Student: A lysine sits in a loop of this target, just after a glutamate, on a face that also carries a tryptophan. The protein is a biotin attachment protein from Actinomycetota, possibly just one domain of it.

Target sequence: MAVVDVTLPKWGMTMQEGTVQGWLKQVGDPVAEGDAIAEVETEKAIAEVEAPVGGTLVELLVEGGTTVDVGTVIARIEESA

Starting antibody Fv: VH: QVQLVQSGAEVKKPGSSVKVSCKASGGKIINLYISWVRQAPGQGLEWMGWIVGSTGTANYAQKFQGRVIITADESSNTAYMELNSLKSEDTAVYYCAKIAKVKGDFFPSILVLFFDIWGQGTMVTVSS VL: DIVLTQTPLSLPVSLGDQASISCRSSQSSDDPFFPLYAHWYLQKPGQSPKLLIYKTSSRASGVPDRFSGSGSGTDFTLKISRVEAEDLGVYFCSQLGDGLPFTFGAGTKLELK

Modelled complex:
Amino acid sequence: MAVVDVTLPKWGMTMQEGTVQGWLKQVGDPVAEGDAIAEVETEKAIAEVEAPVGGTLVELLVEGGTTVDVGTVIARIEESA
Amino acid sequence: QVQLVQSGAEVKKPGSSVKVSCKASGGKIINLYISWVRQAPGQGLEWMGWIVGSTGTANYAQKFQGRVIITADESSNTAYMELNSLKSEDTAVYYCAKIAKVKGDFFPSILVLFFDIWGQGTMVTVSS
Amino acid sequence: DIVLTQTPLSLPVSLGDQASISCRSSQSSDDPFFPLYAHWYLQKPGQSPKLLIYKTSSRASGVPDRFSGSGSGTDFTLKISRVEAEDLGVYFCSQLGDGLPFTFGAGTKLELK
């Protein structure tokens, strides 16, 4: 079972950072690929971070209200087979 | 169904402050984004700012930055808008409104935001 | 900030008329991730605004199908196929551009001749 990093995506060419406004899933929750797991506020929008793989959400690395750079690991998923 | 009920009308003197409440029912304030919008008599609508209920983070329109404080209280399920240093030009009906979020057409991860539920409005009159 | 120009500002009608209201945005998004949408609200006399149309063309729950929204780029339109007495009031278009703030048009008053 691989542990996969979930990073803050780049939504638009000028985006440098985003604020995690809230988590839509909790540690221990099952996730499917494409499920929304966080809401992020950027300079231009509110967007949802989607699970890159199906599995179990095992770690949340950023508290709500925290601003992080594009590419920061914000969560981890233990991938299912 | 979320409902928003606001506090009653207020008459204030110039230079004072007003704090308007917006009590949510049918949903928890910590799961909502609440905006404040005002309407001067005979005028249009003007967005003042919003609060993210889950984080307590507020954003303000530039015009109101430094004069407005928007807060939310989980225990009373109520949002508040406080406007300081009142002037006669601040005479208006003040609305709270809930943000709805839906997926966009071309980039579904980017949400489209609008106001789906409005409070009944609170008249604030500023006169000497 | 986006300026929304509504036309007309006053629209006198007879019941049963077709009505059309225009909302023009001062700018379009230049980022392909952020197309602009318009939203429409109706404020009946003595009432708060109520959502009518969101995401340019989607009707809010309970809104009759005689209301339709359309548009793209900078030009947006609200149409009422047959005006009823309950439709009278002030119509506002609104946008959130590629960031805060939310903006509103000045309003269009739909009123009886």
């Amino acid at each position: 079972m691989a542990v996969v990093d979930v990073t803050l995506p780049k939504w638009g060419m000028t985006m440098q950072e985003g604020t995690v406004q809230g988590w839509l899933k909790q540690v221990g929750d099952p996730v499917a690929e494409g499920d929304a797991i966080a809401e992020v506020e950027t300079e231009k929008a509110i967007a949802e971070v989607e699970a890159p793989v199906g599995g179990t959400l095992v770690e949340l690395l950023v508290e709500g209200g925290t601003t992080v750079d594009v590419g920061t690991v914000i969560a981890r998923i233990e991938e299912s087979a | 169904q979320v409902q928003l009920v606001q506090s009653g009308a207020e008459v204030k003197k110039p230079g004072s402050s007003v704090k308007v409440s917006c009590k949510a029912s049918g949903g928890k304030i910590i799961n909502l984004y609440i905006s404040w919008v005002r309407q001067a008599p005979g005028q249009g609508l003007e967005w003042m700012g919003w609060i993210v209920g889950s984080t307590g983070t507020a954003n303000y329109a530039q015009k109101f930055q430094g004069r407005v404080i928007i807060t939310a209280d989980e225990s009373s399920n109520t949002a508040y808008m406080e406007l300081n240093s009142l002037k006669s030009e601040d005479t208006a009906v003040y609305y709270c409104a809930k943000i709805a979020k839906v997926k966009g057409d071309f980039f579904p991860s980017i949400l489209v935001l609008f106001f789906d539920i409005w409070g009944q409005g609170t008249m604030v009159t500023v006169s000497s | 900030d986006i300026v929304l120009t509504q036309t007309p500002l006053s629209l006198p009608v007879s019941l049963g008329d077709q009505a059309s209201i225009s909302c023009r945005s001062s700018q379009s998004s230049d980022d392909p991730f952020f197309p602009l949408y318009a939203h429409w609200y109706l404020q009946k006399p003595g009432q708060s605004p109520k959502l009518l149309i969101y995401k340019t063309s989607s009707r809010a729950s309970g809104v009759p199908d005689r209301f339709s929204g359309s548009g793209s780029g900078t030009d947006f339109t609200l149409k009422i196929s047959r005006v009823e007495a309950e439709d009278l009031g002030v119509y506002f278009c609104s946008q959130l551009g590629d960031g805060l703030p939310f903006t509103f048009g000045a309003g269009t008053k739909l009123e009886l001749k």

Tutor: That lysine is K44 and the tryptophan is W11. Target residues go unprefixed, while H: and L: mark the antibody's heavy and light chains, each numbered sequentially. The structures are models, so every effect on binding is a prediction and not a measurement. We compare each variant with the reference, the best design so far.

Student: True or false: L:F34L strengthens predicted binding.

Tutor: False; it gets weaker. In CDR-L1, phenylalanine lies against K44 and A45. Leucine keeps K44 but loses A45, and the backbone hydrogen bond from L:G99 to K44 disappears. The broader ring probably supports this loop better.

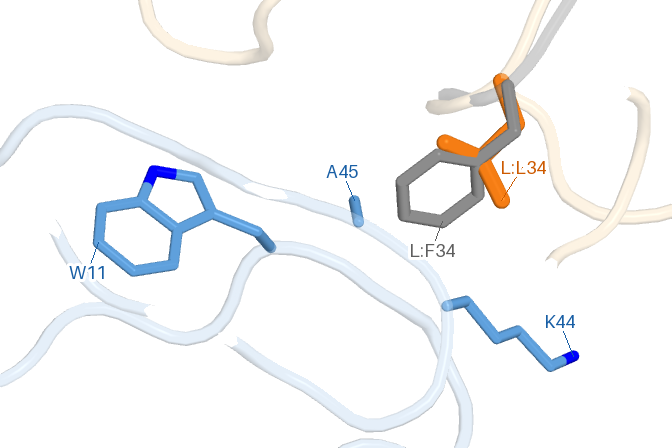
L:F34L near W11, K44 and A45, with the old side chain gray, the new one orange and target residues blue. Here and below, any dashes link polar atoms that lie close in one sampled model; only those that persist from model to model count as bonds in the text.

Student: Does L:F33Y, next door, disrupt the modeled association?

Tutor: No, it is about the same. Either ring rests on W11 and G12, so the added hydroxyl seems to offer little. The reference stays.

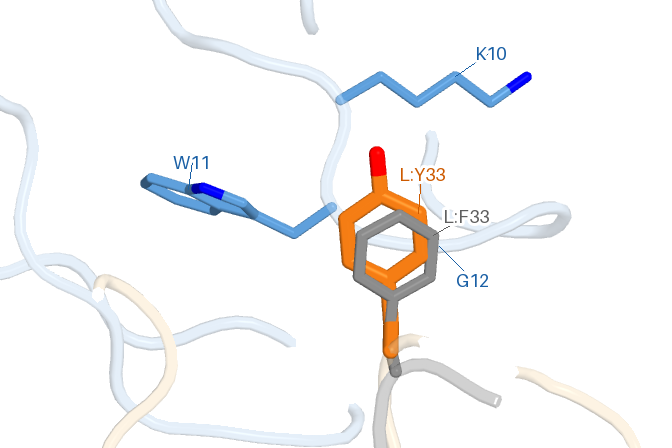
L:F33Y with K10, W11 and G12.

Student: Is H:Y33Q expected to bind more strongly or more weakly?

Tutor: More weakly. This CDR-H1 tyrosine hydrogen-bonds to E39 and covers I46, serving a polar and a nonpolar neighbor at once. Glutamine only grazes Q21, and H:S54 and H:T55 lose their hydrogen bonds to that residue.

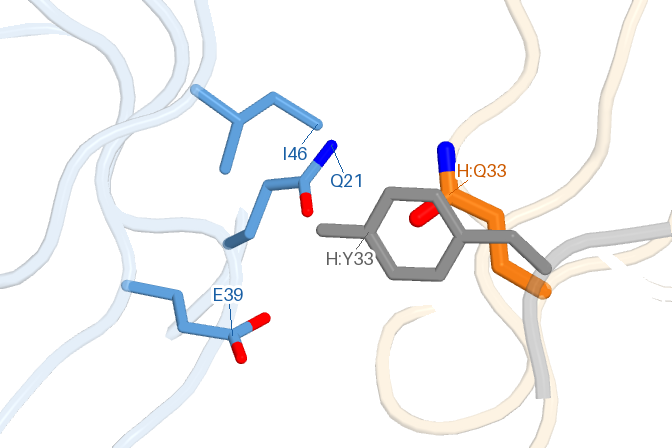
H:Y33Q with Q21, E39 and I46.

Student: True or false: L:D98K improves computed binding.

Tutor: False; it gets much weaker. The CDR-L3 aspartate sits against K44. Lysine touches E43 and K44, but the pose shifts, taking H:Y33 and H:W50 off I46 and H:V52 off Q21. Placing a positive charge beside K44 may be the cause, and a new salt bridge from L:D30 to K44 does not compensate.

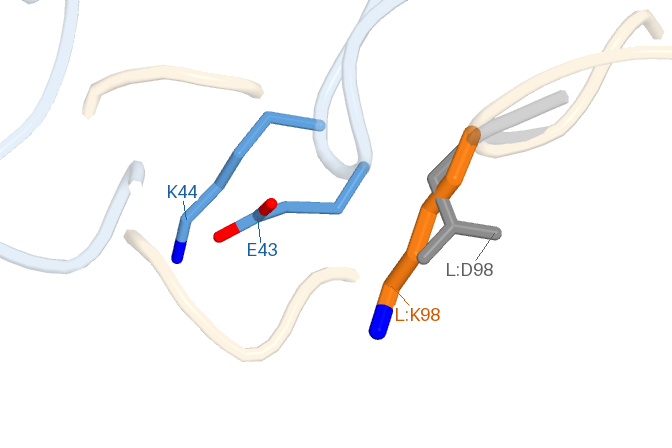
L:D98K with E43 and K44, the old binder laid onto the new pose.

Student: Does H:L111I disrupt the predicted association?

Tutor: Yes, severely. In CDR-H3, leucine nestles against I46 and E48 while its backbone hydrogen-bonds to that of I46. With isoleucine, the model finds no reliable placement for the antibody. Branching so close to the backbone may obstruct that pairing.

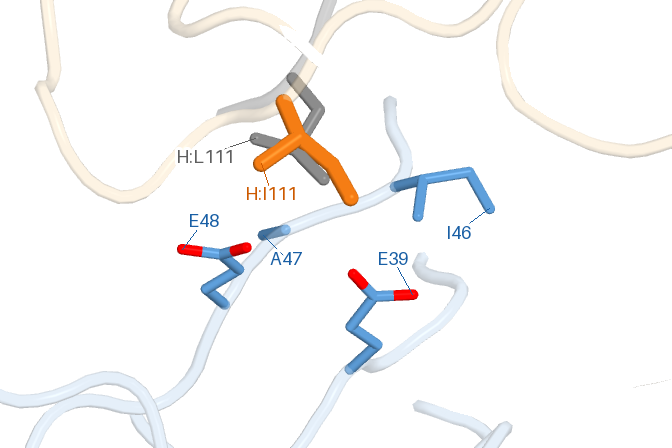
H:L111I with E39, I46, A47 and E48.

Student: For H:K28S with H:T57R, is modeled binding stronger or weaker?

Tutor: Stronger, and this pair becomes the reference. H:T57 in CDR-H2 merely brushes Q21, whereas arginine forms a salt bridge with E41. Position H:28 makes no lasting contact either way. The bridge plausibly outweighs losses elsewhere, including the one between H:K103 and E48, but neither substitution is tested alone.

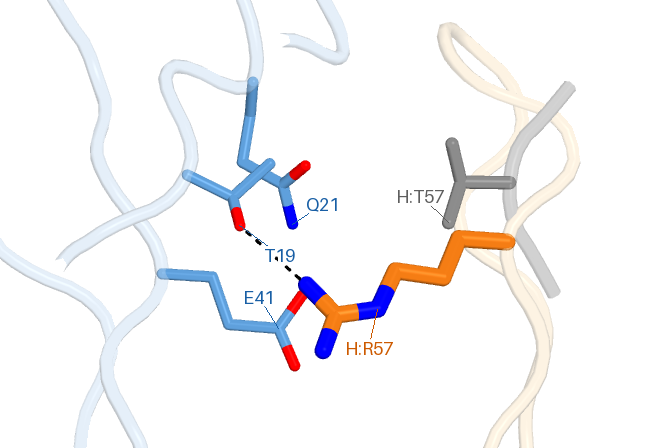
H:T57R with T19, Q21 and E41.

Student: True or false: H:F107H with H:S109G strengthens predicted binding.

Tutor: False; it falls sharply. Glycine keeps the backbone hydrogen bond to E48 but lacks serine's hydroxyl for bonding to E50. It may also loosen CDR-H3. Position H:107 has no stable contact before or after, though it could still contribute to the drop.

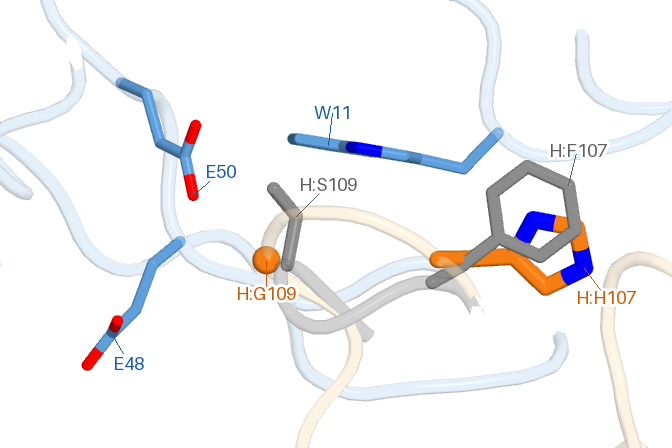
H:S109G and H:F107H with W11, E48 and E50.

Student: Does H:Y33V with H:L111I disrupt the computed association?

Tutor: Yes, severely, and no dependable pose emerges. The pair replaces the tyrosine serving E39 and I46 and the leucine against I46 and E48. H:L111I is already very damaging alone, so the valine's effect is unclear.

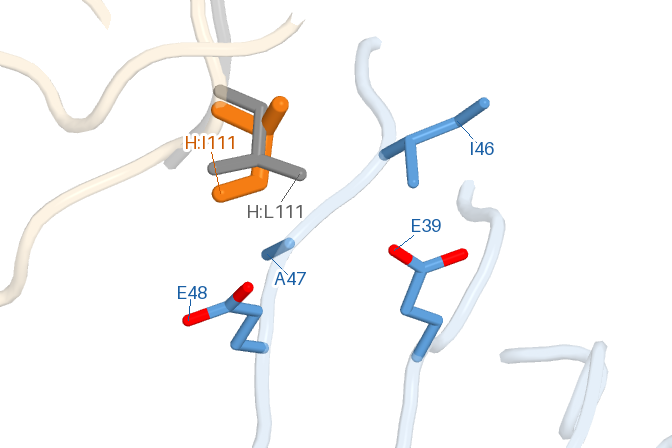
H:L111I with E39, I46, A47 and E48.

Student: And H:L111I with L:F33N: stronger or weaker in the prediction?

Tutor: Much weaker, again with an uncertain pose. Asparagine removes the ring from W11 and G12, but the isoleucine could account for the outcome by itself.

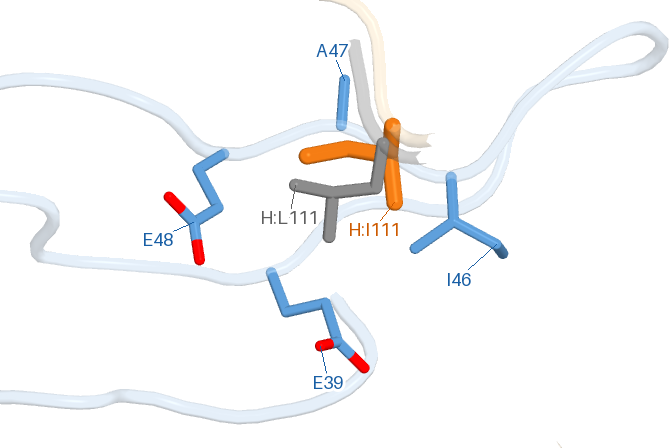
H:L111I with E39, I46, A47 and E48, the variant laid onto the earlier design's pose.

Student: True or false: H:V52M with H:S109G improves modeled binding.

Tutor: False; it gets far weaker. Methionine touches Q21 as valine does, while glycine again gives up the E50 hydrogen bond. CDR-H3 gains some contacts, but H:R57 leaves E41, H:Y33 leaves I46 and L:F33 leaves W11. The recurring glycine is suspect, though never isolated.

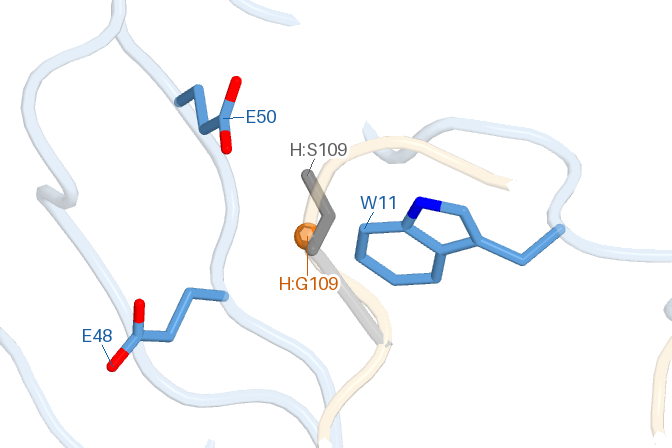
H:S109G with W11, E48 and E50.

Student: Is L:F33A expected to disrupt association?

Tutor: Yes, it weakens it. Alanine loses W11 and hardly reaches G12. Since tyrosine is tolerated here, a broad aromatic surface against the tryptophan seems to be what counts.

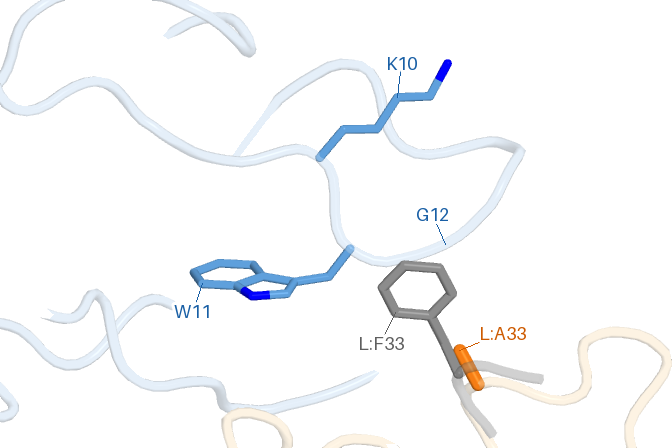
L:F33A with K10, W11 and G12.

Student: Pick the word for predicted binding with L:D31S: stronger or weaker?

Tutor: Weaker. In the reference, this CDR-L1 aspartate only skims G12 and M13, and serine makes no lasting contact. That hardly explains the drop. The aspartate pairs with K44 in the starting model, so its charge may matter.

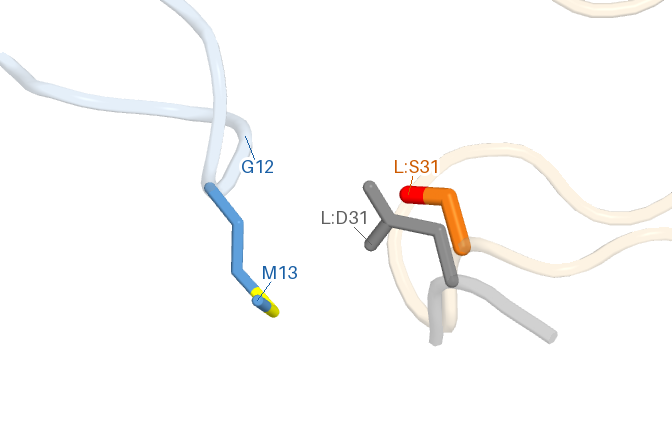
L:D31S with G12 and M13.

Student: True or false: H:R57K with H:S109T strengthens computed binding.

Tutor: False; it gets much weaker. Lysine preserves the salt bridge to E41. Threonine keeps the backbone bond to E48 and gains a hydrogen bond to W11, but now touches E50 without hydrogen-bonding to it. That loss echoes the glycine variants, although either substitution could be responsible.

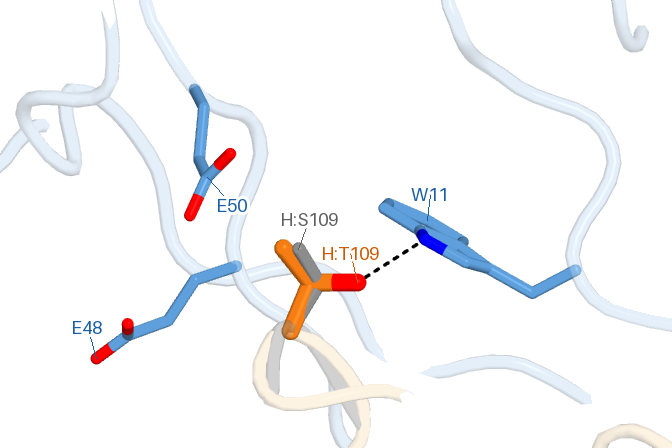
H:S109T with W11, E48 and E50.

Student: Does L:P101K disrupt the modeled association?

Tutor: No, association is promoted, and this substitution joins the reference. Neither residue at this CDR-L3 position holds a contact with the target, but its neighbor L:L100 now settles against E41, K44 and A45. Removing proline's backbone constraint may let the loop fit better, and the added charge might also suit this acidic target.

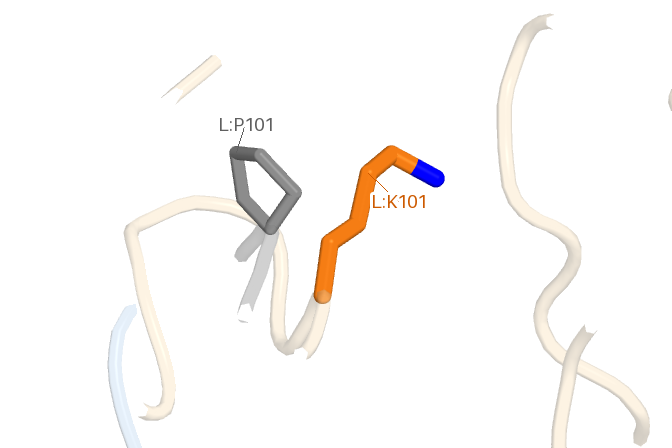
L:P101K, with no target residue close enough to be drawn.

Student: On this reference, is L:F33Y predicted to be stronger or weaker?

Tutor: Neither; about equal again. The ring still covers W11 and G12, and phenylalanine stays.

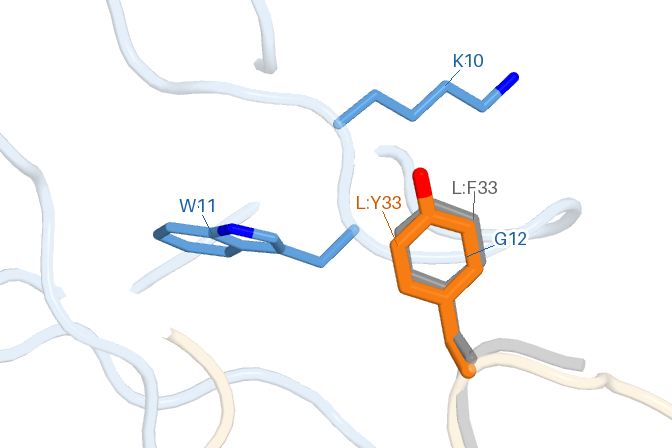
L:F33Y with K10, W11 and G12.

Student: True or false: L:F34T with L:L100I improves expected binding.

Tutor: False; it gets weaker. Threonine loses G12 and barely reaches K44 and A45, all of which the ring covers. Isoleucine retains E41, K44 and A45 but loses I46. Each reduces packing, and their shares cannot be separated.

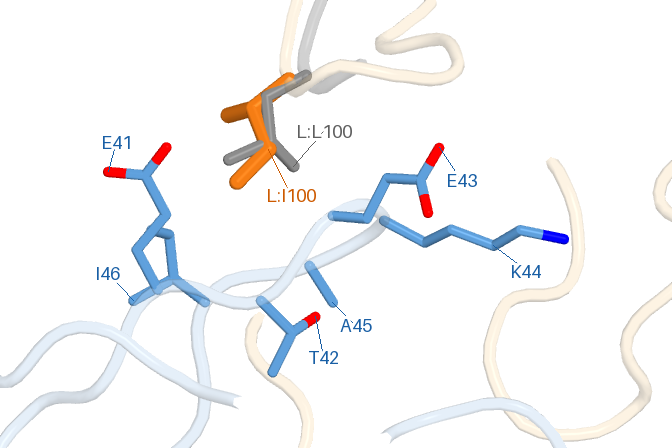
L:L100I with E41, T42, E43, K44, A45 and I46.

Student: Does H:K101G with L:D30V disrupt the predicted association?

Tutor: Yes, it is weakened. Glycine removes the CDR-H3 lysine's packing and salt bridge with E39, while valine loses a faint touch on M13 in CDR-L1. The salt bridge looks the likelier cost, but the substitutions come together.

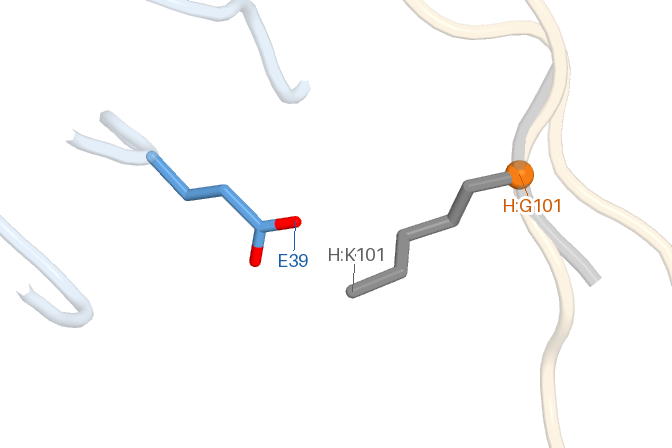
H:K101G with E39.

Student: With H:I110M, is modeled binding stronger or weaker?

Tutor: Weaker. Methionine keeps this CDR-H3 position's contact with W11 and adds A47, and L:F34 also reaches W11. The contacts do not explain the decline, though methionine's greater flexibility might.

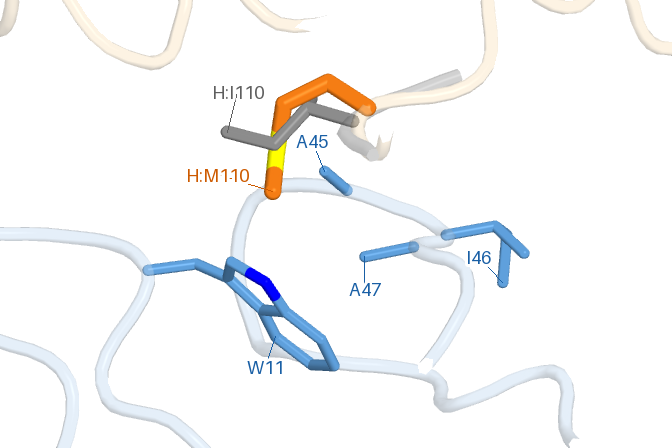
H:I110M with W11, A45, I46 and A47.

Student: Which design comes out best overall?

Tutor: The one carrying H:K28S, H:T57R and L:P101K. Its predicted binding is far better than the start's, and its interface is modeled with confidence.

Final sequence: VH: QVQLVQSGAEVKKPGSSVKVSCKASGGSIINLYISWVRQAPGQGLEWMGWIVGSTGRANYAQKFQGRVIITADESSNTAYMELNSLKSEDTAVYYCAKIAKVKGDFFPSILVLFFDIWGQGTMVTVSS VL: DIVLTQTPLSLPVSLGDQASISCRSSQSSDDPFFPLYAHWYLQKPGQSPKLLIYKTSSRASGVPDRFSGSGSGTDFTLKISRVEAEDLGVYFCSQLGDGLKFTFGAGTKLELK

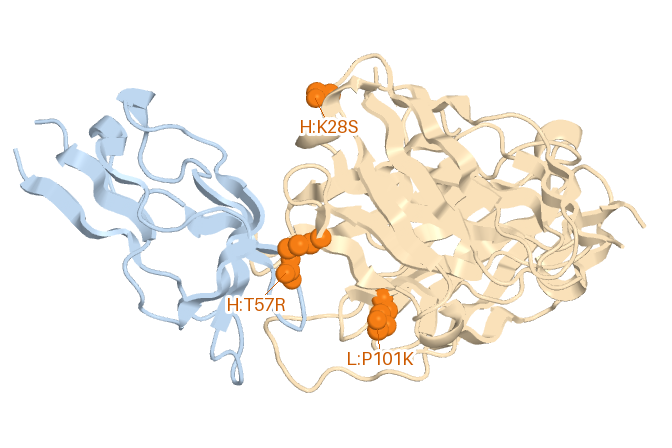
The whole final complex, with the target pale blue, the binder pale orange and side chains that differ from the start as orange spheres.

Student: So what does this target want from a binder?

Tutor: The predictions favor backbone pairing along the strand from I46 to E48, made by H:L111 and H:S109. Leucine is strongly preferred to isoleucine at H:111, and serine's hydroxyl probably helps by bonding to E50. Around I46 they favor the nonpolar surfaces of H:Y33, H:W50, H:L113 and L:L100.

The glutamates appear to suit positive or hydrogen-bonding partners, with H:K101 and H:Y33 at E39 and H:R57 at E41. The loops suit rings: phenylalanine or tyrosine at L:33 against W11 and G12, and phenylalanine at L:34 against K44 and A45. The models also prefer isoleucine at H:110, aspartate at L:31 and lysine over proline at L:101.

Avoid a lysine at L:98 beside K44, smaller replacements for the aromatics at H:33, L:33 and L:34, and changes that disturb CDR-H3 where it pairs with the target's strand.